The target is a pentapeptide repeat-containing protein from Pseudoalteromonas luteoviolacea. Its binding site lies mostly on loops and is rich in charged and polar side chains. The binder is a nanobody of 123 residues, numbered sequentially rather than by an antibody scheme.

Target sequence: MSIHEQSEWWSMTFEGEDHSSDEFISKSFESCTFIGCNFSEASFRSCKFVDCEFIKCNLSLTKIHYSEFSDVIFRDSKVIGIDWTKAAWPRLMLSAPIKFYDCMLNDSSFYGLQLQGFALERCIVRGVDFRDGDFARASFRDSELSGSMFSSTNLSAVDFSNATGFDIDIFSNTINKAKFDRFEATRLLNCLEVELV

Starting nanobody: QVQLVESGGGLVQAGGSLRLSCAASESIFSIYDMGWFRQAPGPEREFVATIKRSDGTTYYRNSVKGRFTISRDNAKNTVYLQMNNMKPEDTAVYYCAADPLLVLSTDDDDQYWGQGTQVTVSS

The predicted pose of the binder on its target:
């Protein structure tokens, strides 16, 4: 059953569909699961995703302008080059609207977003823009963060356990109560121009 | 350079079984997720089953759940697809694939693929 056939979907599973470069406008998905779908370079304009899960999906370079996300989970998916700042985010969020597990998010942007408590666990997170954001109490456990940008970012109580590759300037970011692996925590000294022996 | 070698395809009657094998080089097998895709005449290539290198987690296309089983044999650097209770709609060329995060893609430039093996299910 093709996603294009209806504008509103409830409790559906979409499996193995190839929608690369397709355009979806004003579609609503509630309690839907996307398994093994290809949405690379697709566009979701003004769509709603509520209580949805993406598993083994390719979402690379997907456009999401004006789309809404609530309780959406991404697992084992390529989520490369997504500009999350283009989504429609409410002024007040009571819970994390998106979570990522075992995903690849390289070159995506969360610039200026307030996503307290969201999750990026066991993810490859290279070159991602987190500047000016508020991610207090988020989980970045077991994630690789090479080249990801943090400046004027609230990382209070963030869990960086077993996270690697981060370069977080302690003078320009808030990291109180954040958790770090003891050996990787030496990366927090990078901004001090010290010699580690 | 030959990175992935499939075997085990052929003709089977409906309700029968086949086992596909994909032998991989150690360099691929040790670091990449592996899986099976298939392509019937007309439709695009579709996901069948994958298995994660890190923890052995498996994912299956819904139409094959309960009938197909993917597994890894680390001693032989080989991934198997056991196909039981086969149906005519399972007729396709089956491809083994490997990637650090294996997903369906229309561009295969960062993934390793086998040559494919024909599976035909007669009614």
């Amino acid at each position: 059953m093709s996603i294009h056939e209806q504008s509103e979907w409830w409790s559906m599973t979409f499996e193995g569909e190839d929608h690369s470069s397709d355009e979806f406008i004003s579609k609503s998905f509630e309690s839907c699961t996307f398994i093994g779908c290809n949405f690379s370079e697709a566009s979701f304009r003004s769509c709603k995703f509520v209580d949805c899960e993406f598993i083994k999906c390719n979402l690379s370079l997907t456009k999401i302008h004006y789309s809404e996300f609530s309780d959406v989970i991404f697992r084992d998916s390529k989520v490369i080059g997504i500009d999350w700042t283009k989504a429609a985010w409410p002024r007040l969020m009571l819970s994390a609207p998106i979570k990522f597990y075992d995903c690849m998010l390289n070159d995506s942007s969360f610039y200026g977003l307030q996503l307290q408590g969201f999750a990026l666990e066991r993810c490859i997170v290279r070159g991602v823009d987190f500047r000016d954001g508020d991610f207090a109490r988020a989980s970045f456990r077991d994630s690789e963060l090479s080249g990801s940008m943090f400046s004027s970012t609230n990382l209070s109580a963030v869990d960086f356990s077993n996270a690697t590759g981060f370069d977080i300037d302690i003078f320009s970011n808030t990291i109180n109560k954040a958790k770090f692996d003891r050996f990787e925590a030496t990366r927090l000294l990078n901004c001090l121009e010290v010699e580690l022996v | 350079q030959v990175q992935l070698v499939e075997s085990g395809g052929g003709l089977v009657q409906a309700g029968g079984s086949l086992r596909l094998s994909c032998a991989a080089s150690e360099s691929i097998f040790s670091i990449y997720d592996m899986g099976w895709f298939r392509q019937a005449p007309g439709p695009e290539r579709e996901f069948v089953a994958t298995i994660k290198r890190s923890d052995g987690t498996t994912y299956y296309r819904n139409s094959v759940k309960g009938r197909f089983t993917i597994s890894r044999d680390n001693a032989k650097n080989t991934v198997y697809l056991q196909m039981n209770n086969m149906k005519p709609e399972d007729t396709a060329v089956y491809y083994c694939a490997a990637d650090p995060l294996l997903v369906l893609s229309t561009d295969d430039d960062d993934q390793y693929w086998g040559q494919g093996t024909q599976v035909t299910v007669s009614s």

All structures and binding outcomes here are computed, with no measurements behind them.

In the starting model, the nanobody's CDR2 meets target I55, K56, D76 and D102, while CDR3 lies across loops bearing target N38, K56, N58 and K78. Each mutant adds one or two swaps to the baseline, the best nanobody so far.

With T50S+L101N, the binder is expected to bind far less tightly. In the baseline, its T50 only grazes target K56, but its L101 rests against target D76, S77, K78, C103 and M104. The mutant has no reliable modelled pose. Replacing a well-packed leucine with a polar amide is a plausible cause, although the two swaps are not separated.

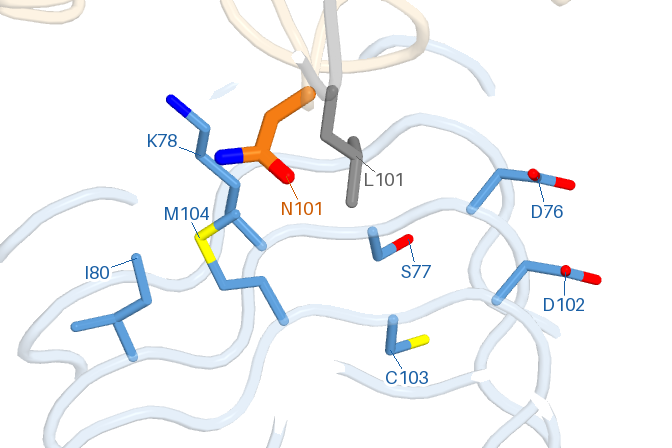
L101N is overlaid on the baseline pose, with the old side chain gray, the new one orange, and target residues including D76, K78 and M104 blue. In every panel, a dashed line is a polar contact in that particular model; some don't hold up in repeat predictions, and the text doesn't count them.

Should D99N+L104G be made, predicted recognition of the target deteriorates sharply. Binder D99 forms a salt bridge with target K78, and binder L104 touches target N38 while its backbone hydrogen bonds to target N58. The mutant cannot be placed with confidence. Asparagine removes the charge, and glycine removes a side chain and may loosen CDR3, so either could be responsible.

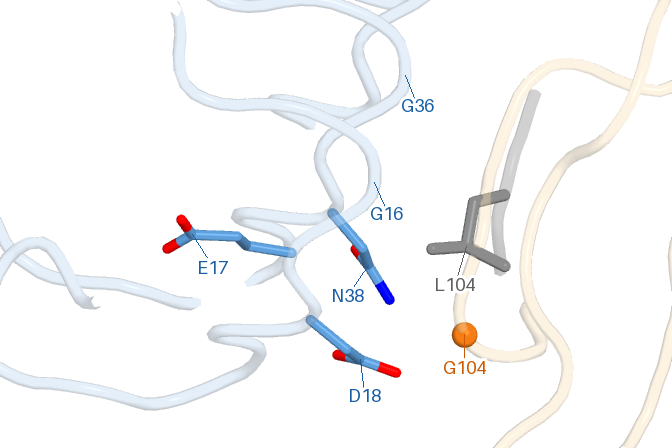
L104G is overlaid on the baseline pose near target D18, G36 and N38.

Once D99N+V103Y is introduced, the modelled interaction weakens greatly. The charge facing target K78 is again removed, and a large ring replaces binder V103, which nestles among target K56, C57, N58 and K78. Crowding is a reasonable suspicion, but no dependable structure emerges to confirm it.

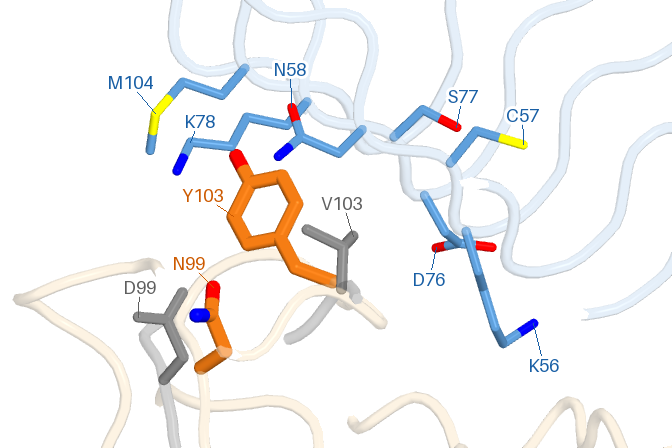
V103Y and D99N are shown with target K56, C57, N58 and K78.

Binding to the target after Y59F+V103Q is predicted to be much reduced. Binder Y59 lies against target I55, K56 and D76 and hydrogen bonds to that aspartate. Phenylalanine lacks its hydroxyl, while glutamine puts a longer, polar chain in the valine's place. The resulting pose is uncertain, and neither swap can be singled out.

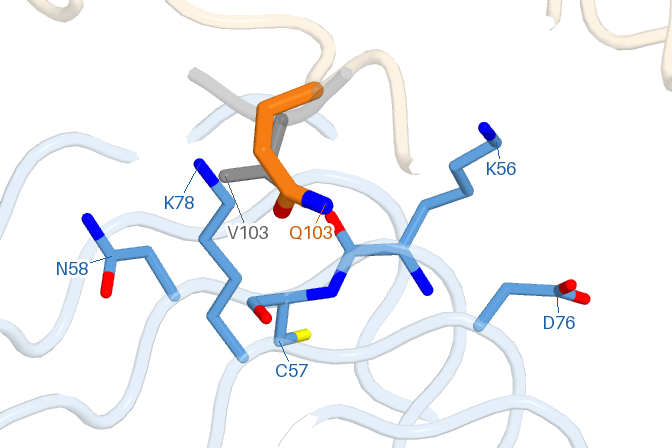
V103Q is shown with target K56, C57, N58 and K78.

For V103T, the computed verdict is a loss. Threonine keeps the valine's contacts with target K56, C57 and K78 but drops the one with N58. The two side chains have nearly the same shape, with a hydroxyl replacing a methyl, which suggests that this position prefers a nonpolar surface even among polar neighbours. The starting design remains the baseline.

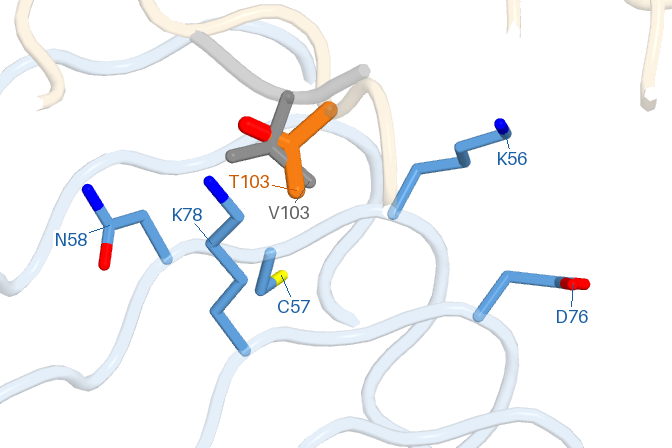
V103T is shown among target K56, C57, N58 and K78.

With I28T+T106S, the binder is expected to bind more tightly. Its position 28, in CDR1, makes no lasting target contact before or after. Binder T106 only brushes target D18, S20, N38 and S40, whereas the new serine hydrogen bonds to S20 and N38. Losing a methyl may let the hydroxyl orient more freely, though an indirect contribution from I28T cannot be excluded. Both swaps enter the baseline.

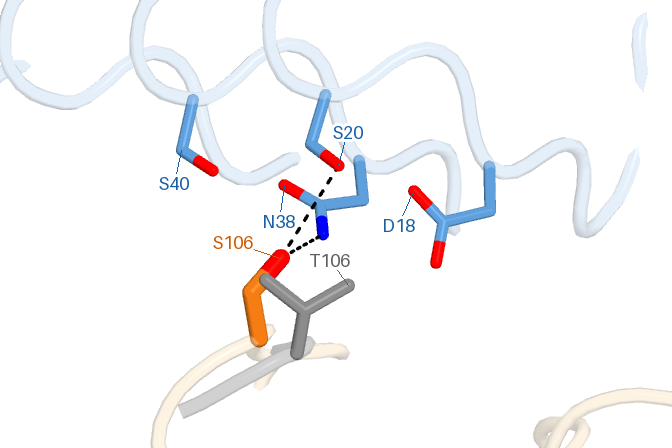
T106S is shown with target D18, S20, N38 and S40.

Should K52R+Y59R be made, recognition is predicted to deteriorate severely. Binder K52 forms salt bridges with target D76 and D102, and binder Y59 covers target I55, K56 and D76. No credible pose is found for the mutant. Arginine preserves the charge at 52 but changes its geometry, and at 59 it replaces an aromatic face with a positive charge beside target K56. Either change might disrupt the fit.

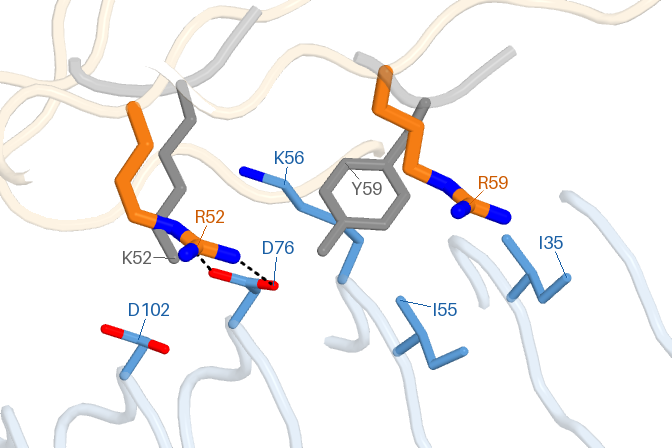
Y59R and K52R are shown with target I55, K56, D76 and D102.

Once T50P+L102Y is introduced, the computed interaction becomes far weaker. In this baseline, binder T50 touches target K56, and binder L102 holds the same lysine through a backbone hydrogen bond. Proline could distort the start of CDR2, and tyrosine could displace the CDR3 backbone. Both explanations are conjecture, since the mutant's placement is unresolved.

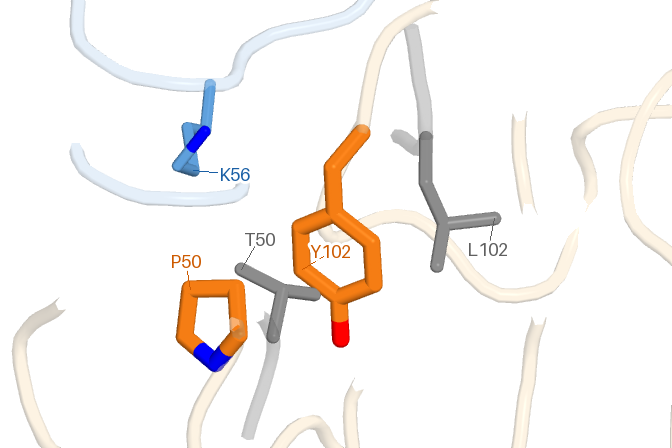
L102Y and T50P are shown with target K56.

Binding to the target after Y59W is predicted to improve. Tryptophan retains packing against target K56 and D76 but gives up the contact with I55 and the hydrogen bond to D76. The pose also shifts. Binder L104 now meets target G36 and K56, and binder S105 meets target N38. In exchange, binder K52 stops packing against target D76 while keeping its salt bridges, binder V103 leaves target K56, and binder N62 loses its backbone hydrogen bond to target E15.

The larger ring seems to favor a better overall seating, in which the tyrosine's hydrogen bond is dispensable. Y59W joins the baseline.

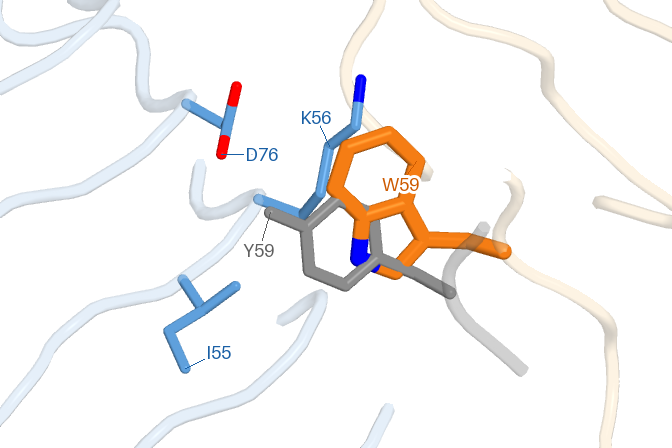
Y59W is shown with target I55, K56 and D76.

For R53P+P100V, the computed verdict is a heavy loss. Binder R53 has only glancing contact with target D102 and R122, and proline has no persistent contact. Binder P100 skims target M104 and I124, and valine settles against I124. Elsewhere, however, binder K52, W59 and V103 lose their packing against target D102, D76 and N58, respectively. Adding one proline and removing another may reshape both loops, at a cost that the new contact does not repay.

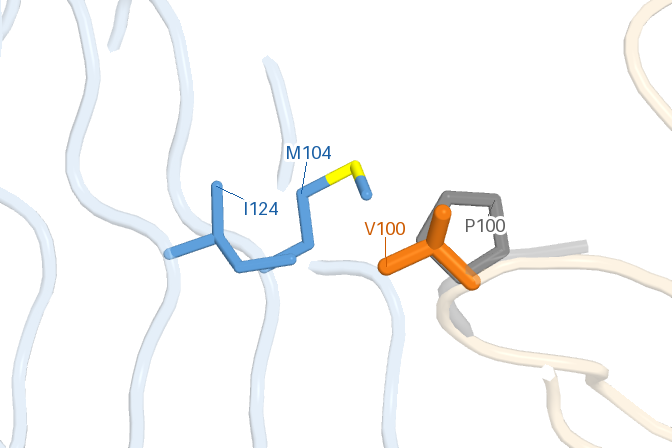
P100V is shown with target M104 and I124.

With L104G alone, the binder is expected to bind far less tightly. The leucine's packing against target G36 and K56 gives way to a hydrogen bond between the glycine and K56 backbones. Binder W59 gains target I35, and binder V103 gains target K56 and S77. But the salt bridge from binder D33 to target K56 disappears, as does the packing of binder K52 against target D102 and binder W59 against target D76. A substantial side chain at 104 appears to help hold the wider interface in position.

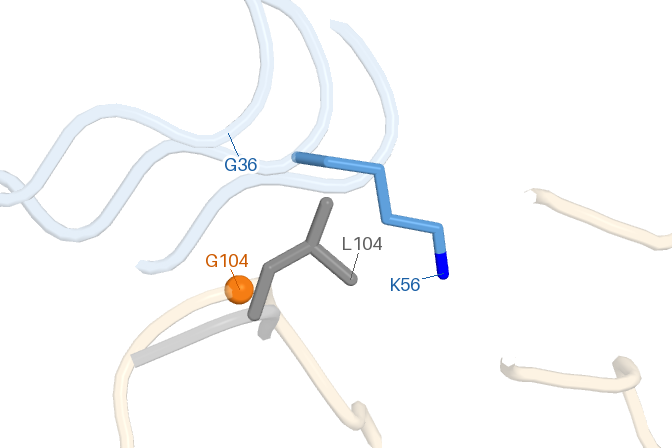
L104G is shown with target G36 and K56.

Should K52Y be made, predicted recognition deteriorates drastically. The lysine pairs with target D76 and D102, which a neutral, bulky tyrosine cannot do through charge, and the mutant finds no trustworthy pose. Because this swap stands alone, it points directly to the importance of K52, probably through both its charge and its slender shape.

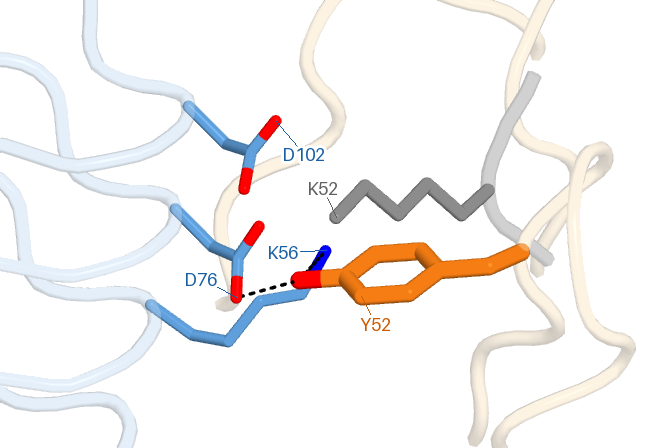
K52Y is shown with target K56, D76 and D102.

Once D33Q+S105E is introduced, the modelled interaction weakens greatly. Binder D33 loses the charge that pairs it with target K56, and the small binder S105, which sits against target N38, becomes long and acidic. Lost attraction, crowding or both could account for this, but the mutant's structure is too uncertain to tell.

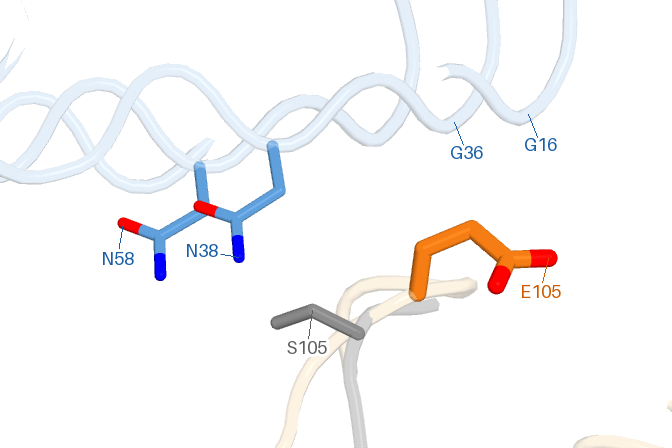
S105E is shown with target G16, G36, N38 and N58.

Binding to the target after L102R+L104M is predicted to fall steeply. Both original leucines engage target K56, L102 through its backbone and L104 through packing that extends to target G36. Arginine may bring a repulsive charge near the lysine, and flexible methionine may pack less firmly. No convincing pose is available to distinguish these effects.

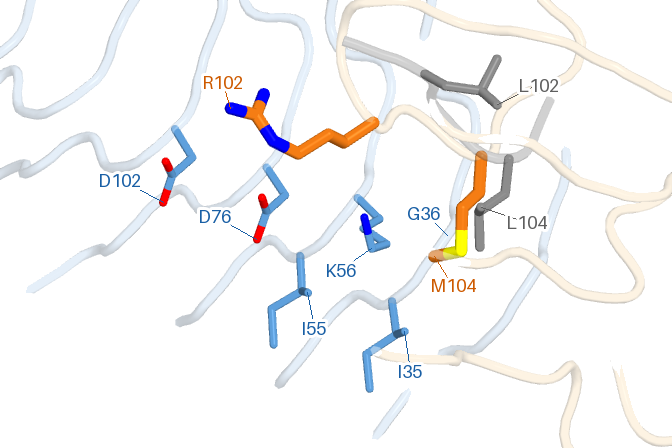
L104M and L102R are shown with target G36, K56, D76 and D102.

For L104F+D110N, the computed verdict is a gain. Phenylalanine keeps the leucine's contacts with target G36 and K56, and binder position 110 has no stable target contact in either form. Binder V103 regains target K56, while binder D108 loses a salt bridge to target K78. A flat ring may suit the surface offered by a glycine and a lysine's hydrocarbon stem, but the contacts do not settle the cause, and removing a charge from CDR3 could also matter. Both swaps are kept.

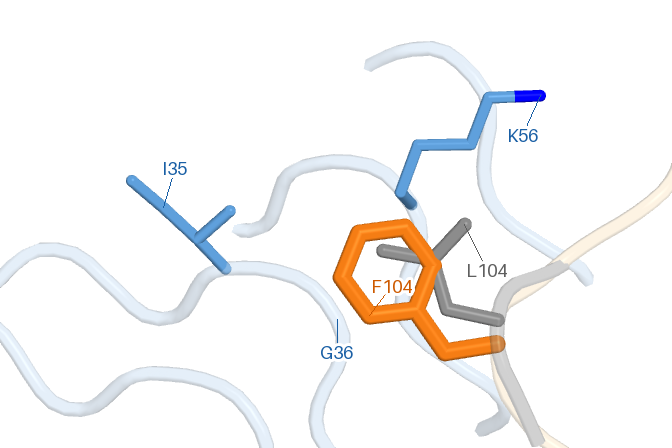
L104F is shown with target I35, G36 and K56.

The best design overall is therefore I28T+Y59W+L104F+T106S+D110N, which is predicted to bind far better than the start and has a confidently modelled interface.

Final nanobody: QVQLVESGGGLVQAGGSLRLSCAASESTFSIYDMGWFRQAPGPEREFVATIKRSDGTTWYRNSVKGRFTISRDNAKNTVYLQMNNMKPEDTAVYYCAADPLLVFSSDDDNQYWGQGTQVTVSS

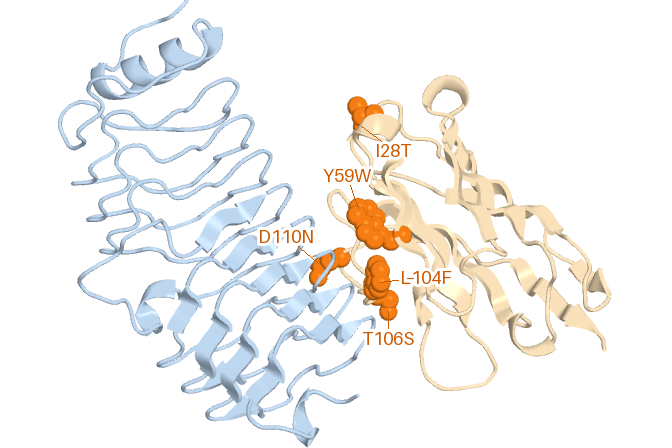
The final complex is shown with the target pale blue, the binder pale orange, and side chains that differ from the start as orange spheres.

The predictions favor a binder that answers this target's charges with opposite ones. In the final model, binder K52 pairs with target D76 and D102, binder D33 with target K56, binder D99 with target K78, and binder K65 with target E15. The case for K52 rests on a single swap, whereas D33 and D99 change only alongside other residues and K65 is untested.

Around those pairs, the favored binder has tryptophan at 59, a compact nonpolar valine at 103 and a large hydrophobic side chain at 104, where phenylalanine does best in the company of N110. All three gather around target K56, which also hydrogen bonds to the backbone of binder L102. Paired swaps give weaker support for leucine at binder position 101 and small serines at 105 and 106.

The predictions argue against glycine at binder position 104, tyrosine at 52 and added polarity at 103. With less certainty about the individual swaps, they also discourage enlarging 103, neutralizing D33 or D99, placing arginine near target K56, and introducing proline into CDR2.